Engineer: The target is a ParE-like toxin domain-containing protein from Enterobacterales: MQLAEFRICQRATPSVVRKATRFIAAWQRGERIYKRLQTNGYIKIDIGPFWRLLSKDGGGHWHLMSHEAYNREIKK

The starting binder is a nanobody, numbered sequentially along its chain: EVQLVESGGGLVQAGGSLRLSCVASGITLSTAYMAWYRQPPGNERDWVATIYRGSINYADSVKGRFTVSRDNAKNTLYLQMNSLEPEDTATYYCWDILNDIWGQGTLVTVSS

In silico complex, binder last:
Amino acid sequence: MQLAEFRICQRATPSVVRKATRFIAAWQRGERIYKRLQTNGYIKIDIGPFWRLLSKDGGGHWHLMSHEAYNREIKK
Amino acid sequence: EVQLVESGGGLVQAGGSLRLSCVASGITLSTAYMAWYRQPPGNERDWVATIYRGSINYADSVKGRFTVSRDNAKNTLYLQMNSLEPEDTATYYCWDILNDIWGQGTLVTVSS
């Protein structure tokens, strides 16, 4: 199975990036490790307190971003 | 077996340029999710750039100075580094993110 495309948007350590790949793979297997945002229907996956994976298209494309960047992005 | 071998590092004066190479075997770079990371002396590995298919993304600190490219026929990833500064001094690594394979690194030293 090919992993869904994701983009590194901020200075993520290799540890964070490895977790991101594992979480995207888990999501593709049908695991419920995500939350759906009520306001816009985006889905997100938390990677510890400081990183987020955000998808605006139902999991086709993911953005790995800092918690701060995520908060700015979802306030639109 | 996936192998990545970096080369092209060396000593260069500030303002200079270097081109790093990462030769891959055991994978096809045109479909790989590849990154350049660097590890300054005494520090953690720090993201430089990512390439996946036709999409390239750079860290803010190198944008406009560094360029990633790929030669699919040679299965080689490149990092062109221009306008080098002493803070660019580091061991540079290529990383196959999905296979979690690193090269051994190539040292770049930028002198003032």

Analyst: All structures and binding effects here are inferred by computation rather than measured.

Engineer: Say we put Y33S into the binder's CDR1. Gain, loss, or no real change in predicted binding?

Analyst: A predicted loss. Tyr33 rests against the target's Phe6 and hydrogen-bonds to its backbone, whereas serine only grazes target Thr21. Binder Asn57 also loses its hydrogen bond to target Arg7. Serine keeps a hydroxyl but probably lacks the reach and surface of the ring. The starting design remains the current lead.

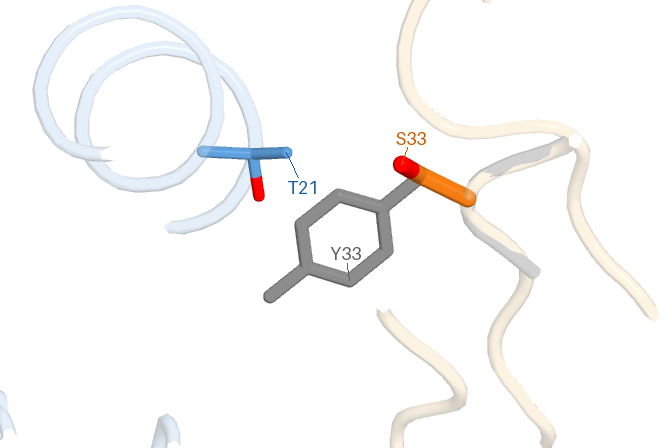
Y33S near target Thr21, with the old side chain in gray, the new one in orange and target residues in blue. Dashes in these pictures mark polar contacts in a single prediction; only those that persist from model to model count as bonds in the text.

Engineer: Could D100L, in CDR3, give the binder a tighter hold?

Analyst: No, a far looser hold is predicted. Asp100 lies against the target's Arg18 and forms a salt bridge with it. Leucine cannot pair with that positive charge, which may be why the mutant has no reliable pose. Asp100 stays.

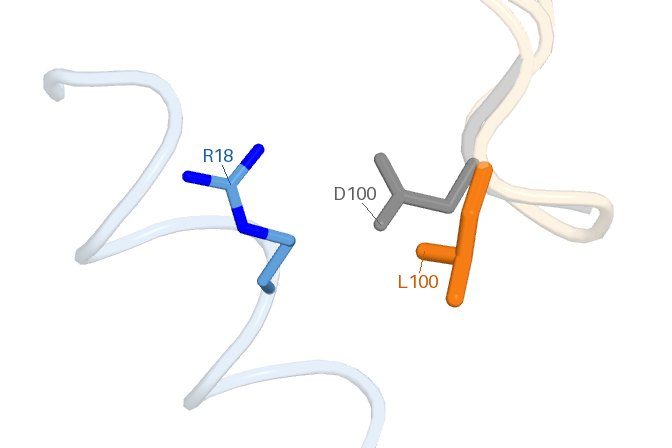
D100L with target Arg18, overlaid on the earlier pose.

Engineer: Any binding penalty from S55Y and N57A together in CDR2?

Analyst: None; the prediction is a bonus. Ser55 only brushes target Glu5, while the larger tyrosine reaches Leu3. Asn57 contacts target Arg7 and hydrogen-bonds to it and to the Ile8 backbone; alanine gives that up for slight contact with Glu5 and Phe6.

The pose also shifts. Binder Tyr33 trades its packing with target Phe6 for the helix residues Thr21 and Ala25, plus a hydrogen bond to Gln28. Binder Tyr37 lets go of target Ala12 and Pro14. The new seating may explain the gain, but neither mutation can be credited alone. This mutant becomes the current lead.

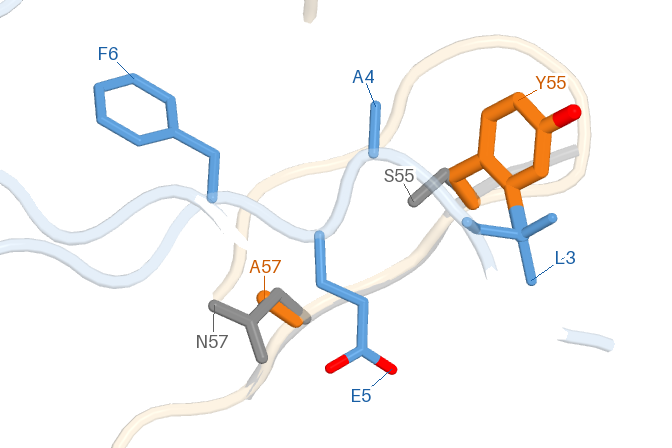
S55Y and N57A beside target Leu3, Ala4, Glu5 and Phe6.

Engineer: Is binding preserved in the Y58F mutant, also in CDR2?

Analyst: Preserved and improved, as modelled. Tyr58 has no consistent target contact, while Phe58 hydrogen-bonds through its backbone to target Arg7. Removing the hydroxyl may help the loop settle, though the contacts don't show how. Y58F joins the current lead.

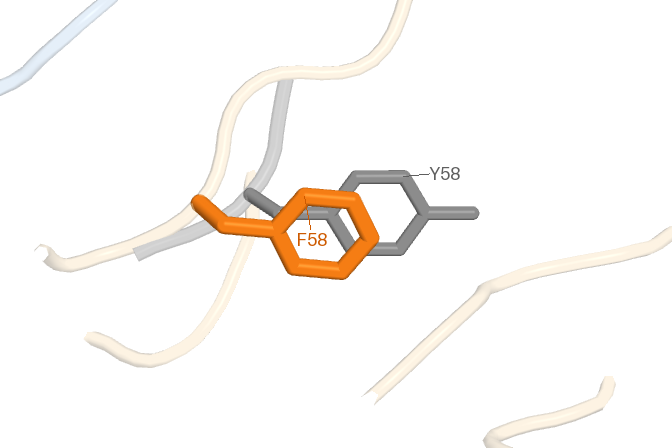
Y58F, with no target residue close enough to draw.

Engineer: Suppose we combine Y33T with W95V in CDR3. Gain, loss, or little change?

Analyst: A large predicted loss. Tyr33 covers target Thr21, Ala25 and Gln28, and Trp95 covers Pro14, Val17 and Arg18. Shrinking both rings presumably strips away much of the contact with that helix, and no dependable pose emerges. The blame can't be divided, and both mutations are dropped.

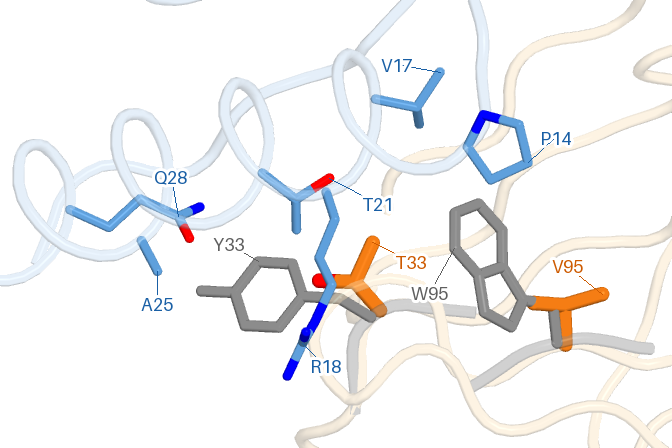
Y33T and W95V overlaid on the earlier pose, with target Pro14, Val17, Arg18, Thr21, Ala25 and Gln28.

Engineer: Could A57T with I97V, in CDR3, tighten the hold?

Analyst: No, the computed hold is much looser. Threonine touches target Arg7 just as alanine does. Valine keeps Ile97's backbone hydrogen bond to target Arg18 but, being a carbon shorter, loses its packing with Arg18 and Thr21. The pose shifts, and binder Tyr33 leaves the helix to return to target Phe6. Either mutation could be responsible, and neither is kept.

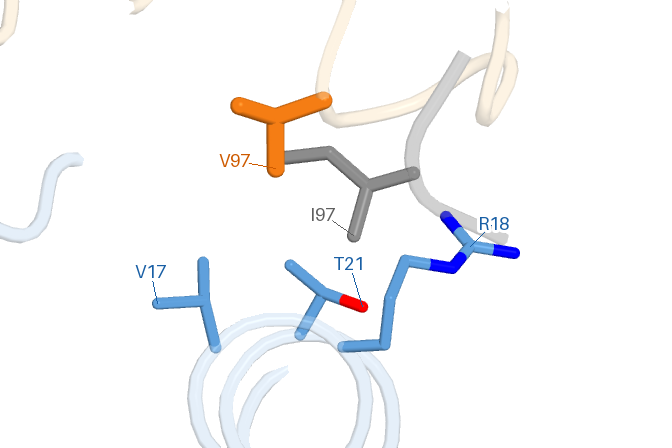
I97V beside target Val17, Arg18 and Thr21.

Engineer: Any penalty from Y33F plus W95D?

Analyst: Yes, a heavy predicted penalty, with no trustworthy pose. Phenylalanine keeps Tyr33's ring but cannot make its hydrogen bond to target Gln28. Aspartate replaces Trp95 with a small charged group beside the target's nonpolar Pro14 and Val17. That looks the harsher change, but the pair doesn't separate them. The current lead stands.

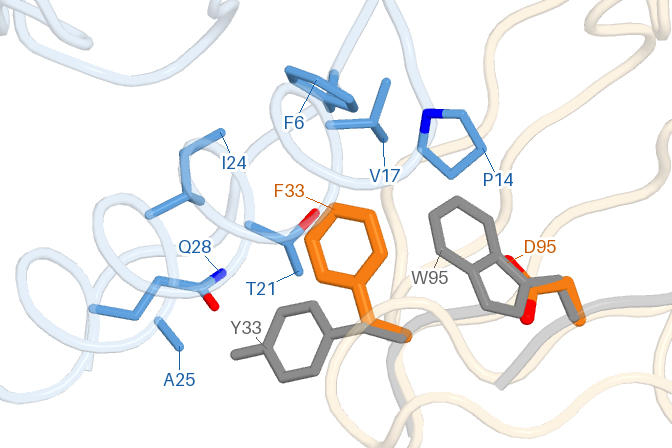
Y33F and W95D overlaid on the earlier pose, with target residues including Pro14, Val17, Thr21 and Gln28.

Engineer: Does binding survive in the mutant with Y55F and I97E?

Analyst: No, it is predicted to fall sharply, and the pose is unresolved. Tyr55 lies along target Leu3, Ala4 and Glu5, and phenylalanine removes only its hydroxyl. Glutamate puts a charge where Ile97 meets target Arg18 and Thr21. It might in principle pair with the arginine, but this spot may need a nonpolar surface instead. Neither effect is isolated, and we keep neither mutation.

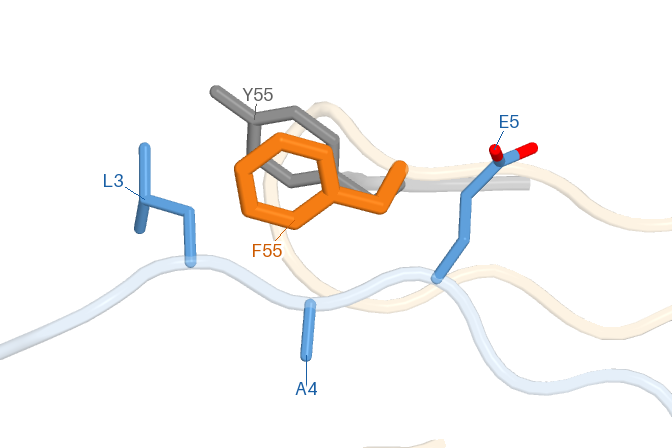
Y55F overlaid on the earlier pose, with target Leu3, Ala4 and Glu5.

Engineer: Say we introduce Y52D in CDR2. Gain, loss, or no real change?

Analyst: A large loss, as computed. Tyr52 nestles against target Phe6, Thr21 and Ile24 and hydrogen-bonds to Thr21. Aspartate barely reaches Glu5 and Phe6, and seems poorly suited to a mostly nonpolar patch with an acidic neighbor. The pose shifts, taking binder Tyr33 off the helix and restoring binder Tyr37's contacts with target Ala12 and Pro14. Tyr52 stays.

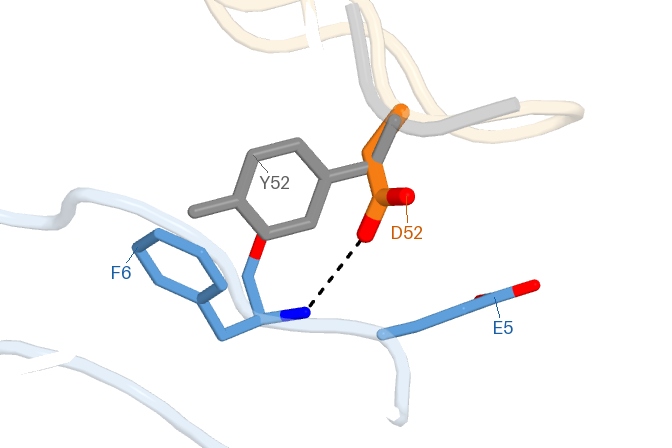
Y52D near target Glu5 and Phe6.

Engineer: Could Y33M give a tighter hold?

Analyst: No, a much weaker one is expected. Methionine contacts target Leu3 and Phe6 instead of Thr21, Ala25 and Gln28. In the shifted pose, binder Trp47 loses target Arg7 and binder Thr50 loses Phe6, although Tyr37 and Tyr52 pick up contacts. A flexible nonpolar chain apparently cannot replace the flat ring and its hydroxyl, so Tyr33 stays.

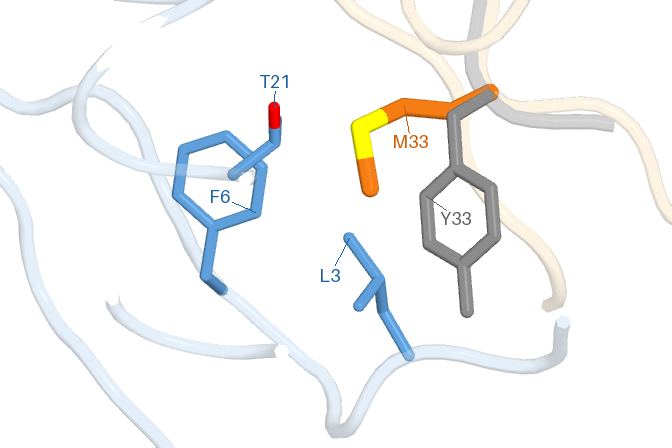
Y33M with target Leu3, Phe6 and Thr21.

Engineer: Any penalty from Y55S and A57N, which restore the original residues there?

Analyst: Yes, a predicted penalty. Asn57 recovers its hydrogen bond to the target's Ile8 backbone, but Ser55 only skims Glu5, where tyrosine spans Leu3 to Glu5. Binder Thr50 loses target Phe6, and binder Trp47 swaps target Arg7 for Gln10. The recovered bond seems not to repay those losses. The current lead keeps Tyr55 and Ala57, whose advantage as a pair holds with Phe58 present.

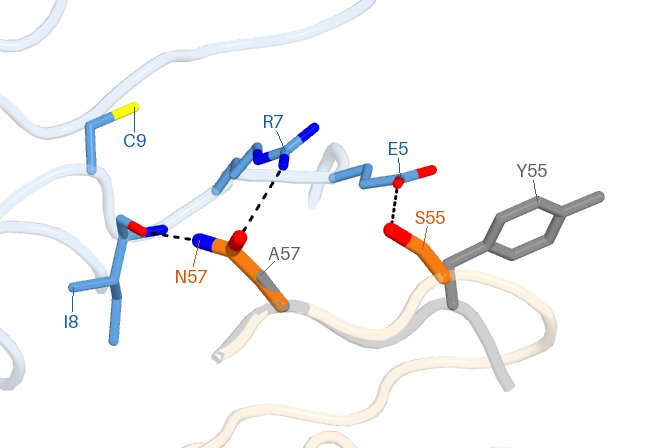
Y55S and A57N beside target Glu5, Arg7, Ile8 and Cys9.

Engineer: Is binding preserved with I56A in CDR2?

Analyst: Preserved and improved, the prediction says. Ile56 hardly meets target Glu5, and alanine hardly meets Ala4. The changes come next door, where binder Ala57 gains contact with target Glu5 and binder Tyr55 loses Leu3. Less bulk may let the loop sit better, though this exchange doesn't clearly explain the gain. I56A enters the current lead.

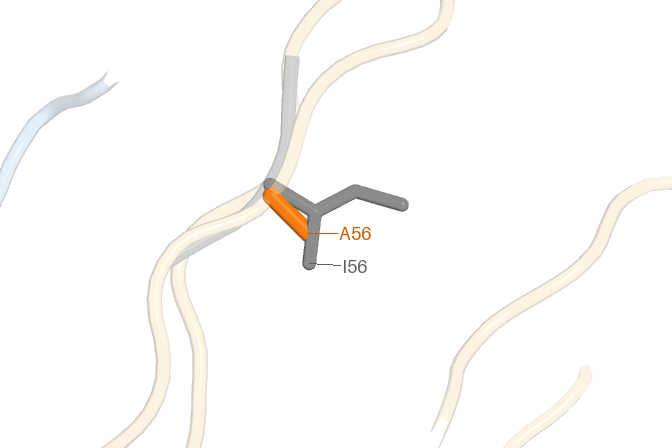
I56A, with no target residue near enough to show.

Engineer: Suppose we make Y33N and I97V together. Gain, loss, or little change?

Analyst: A large predicted loss. Asn33 hydrogen-bonds to the target's Phe6 backbone instead of covering Thr21 and Ala25. Val97 loses both the backbone bond to target Arg18 and Ile97's close packing, leaving only glancing contacts. The binder adopts a different pose, perhaps because two supports on the helix shrink at once. Both mutations are discarded.

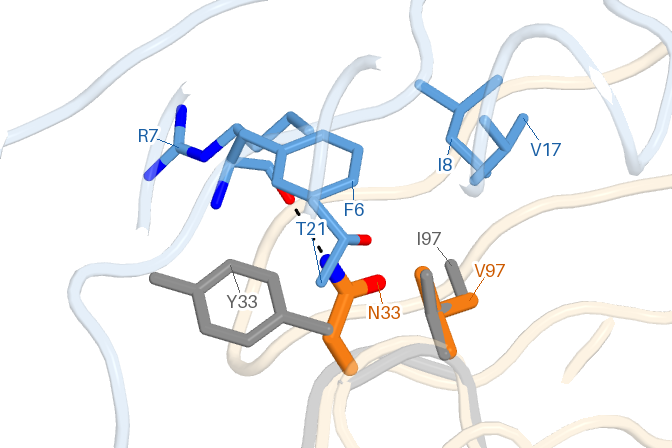
Y33N and I97V with target Phe6, Arg7, Ile8, Val17 and Thr21.

Engineer: Could F58M tighten the hold?

Analyst: No, the modelled hold is looser. Methionine keeps the backbone hydrogen bond to target Arg7, so that bond alone cannot account for phenylalanine's advantage. Binder Tyr52 trades target Leu3 for Phe6 and Thr21, Tyr33 gains target Gln28, and Tyr55 loses target Ala4. These mixed changes give no clear reason, though phenylalanine may support the loop's shape better. Phe58 stays.

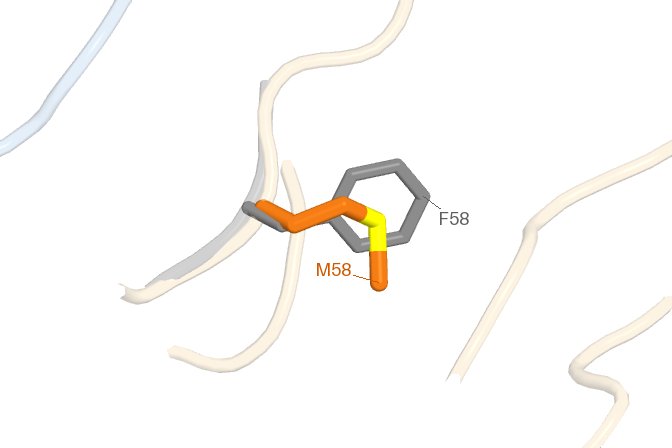
F58M, with no target residue within drawing range.

Engineer: Any penalty from N99I in CDR3?

Analyst: None predicted, and no bonus either. Both side chains only graze target Arg18. Binder Trp47, Thr50 and Ile97 gain contacts with target Gln10, Ile8 and Val17, respectively, while binder Asp46 loses its salt bridge to target Arg11. These may roughly cancel. The current lead keeps Asn99.

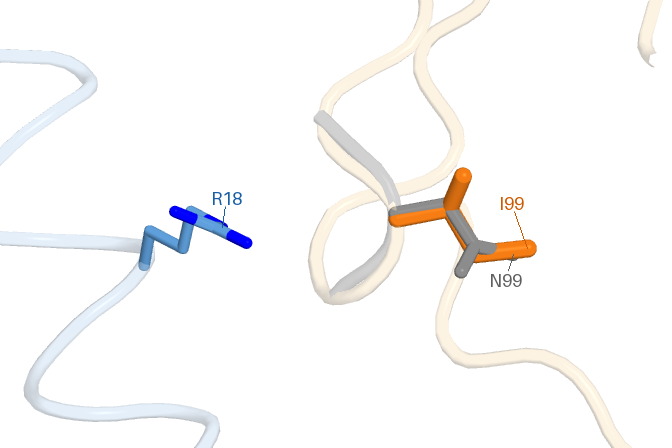
N99I near target Arg18.

Engineer: Is binding preserved in the I97P mutant?

Analyst: No, it is predicted to drop steeply, with no credible pose. Ile97 fits against target Arg18 and Thr21 and hydrogen-bonds to Arg18 through its backbone. Proline restricts the backbone, lacks an amide hydrogen and offers less reach, so it could disrupt both the loop and the packing. Ile97 stays.

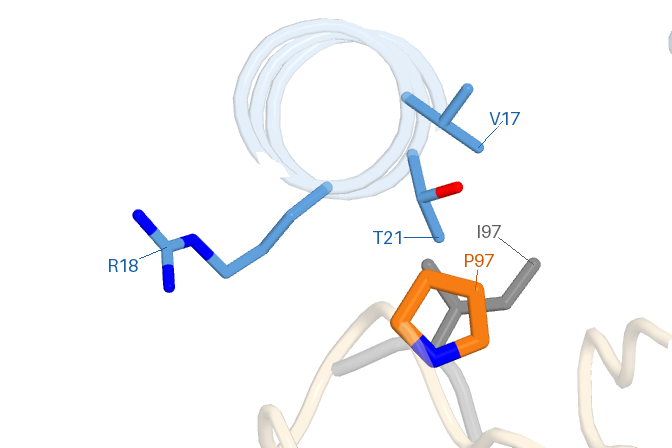
I97P with target Val17, Arg18 and Thr21.

Engineer: Which design comes out best overall?

Analyst: The one carrying S55Y, I56A, N57A and Y58F, all in CDR2. It has a confidently modelled interface and is predicted to bind far better than the start.

Its sequence is: EVQLVESGGGLVQAGGSLRLSCVASGITLSTAYMAWYRQPPGNERDWVATIYRGYAAFADSVKGRFTVSRDNAKNTLYLQMNSLEPEDTATYYCWDILNDIWGQGTLVTVSS

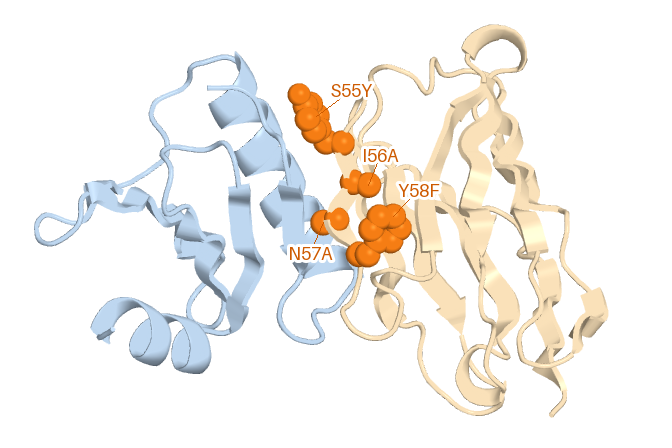
The whole final complex, with the target in pale blue, the binder in pale orange and the changed side chains as orange spheres.

Engineer: What does this target want from a binder?

Analyst: The predictions favor covering both its helix and the strand near its N-terminus. On the helix, binder Tyr33 supplies an aromatic ring for target Thr21 and Ala25, and Trp95 a broad surface for Pro14, Val17 and Arg18, although Trp95 is never mutated alone. Target Arg18 appears to want an acidic partner at binder position 100 and a branched nonpolar one, isoleucine, at 97. Binder Leu98 and Trp102 add helix contacts but are untested.

Along the strand and the loop before it, the predictions favor Tyr52, Tyr55 paired with Ala57, a small residue at 56 and phenylalanine at 58 in the binder. Its Thr50 and Phe58 hydrogen-bond to target Phe6 and Arg7, and Trp47 rests against target Arg7 and Ile8. Binder Asp46 and Asp60, also untested, form salt bridges with target Arg11 and Arg7, though binder Lys63 puts a like charge near Arg7.

The predictions argue against serine or methionine at binder position 33, aspartate at 52, methionine at 58, proline at 97 and leucine at 100. They also warn against shifts that move Tyr33 from the helix back to target Phe6, which accompany large predicted losses even when new hydrogen bonds form.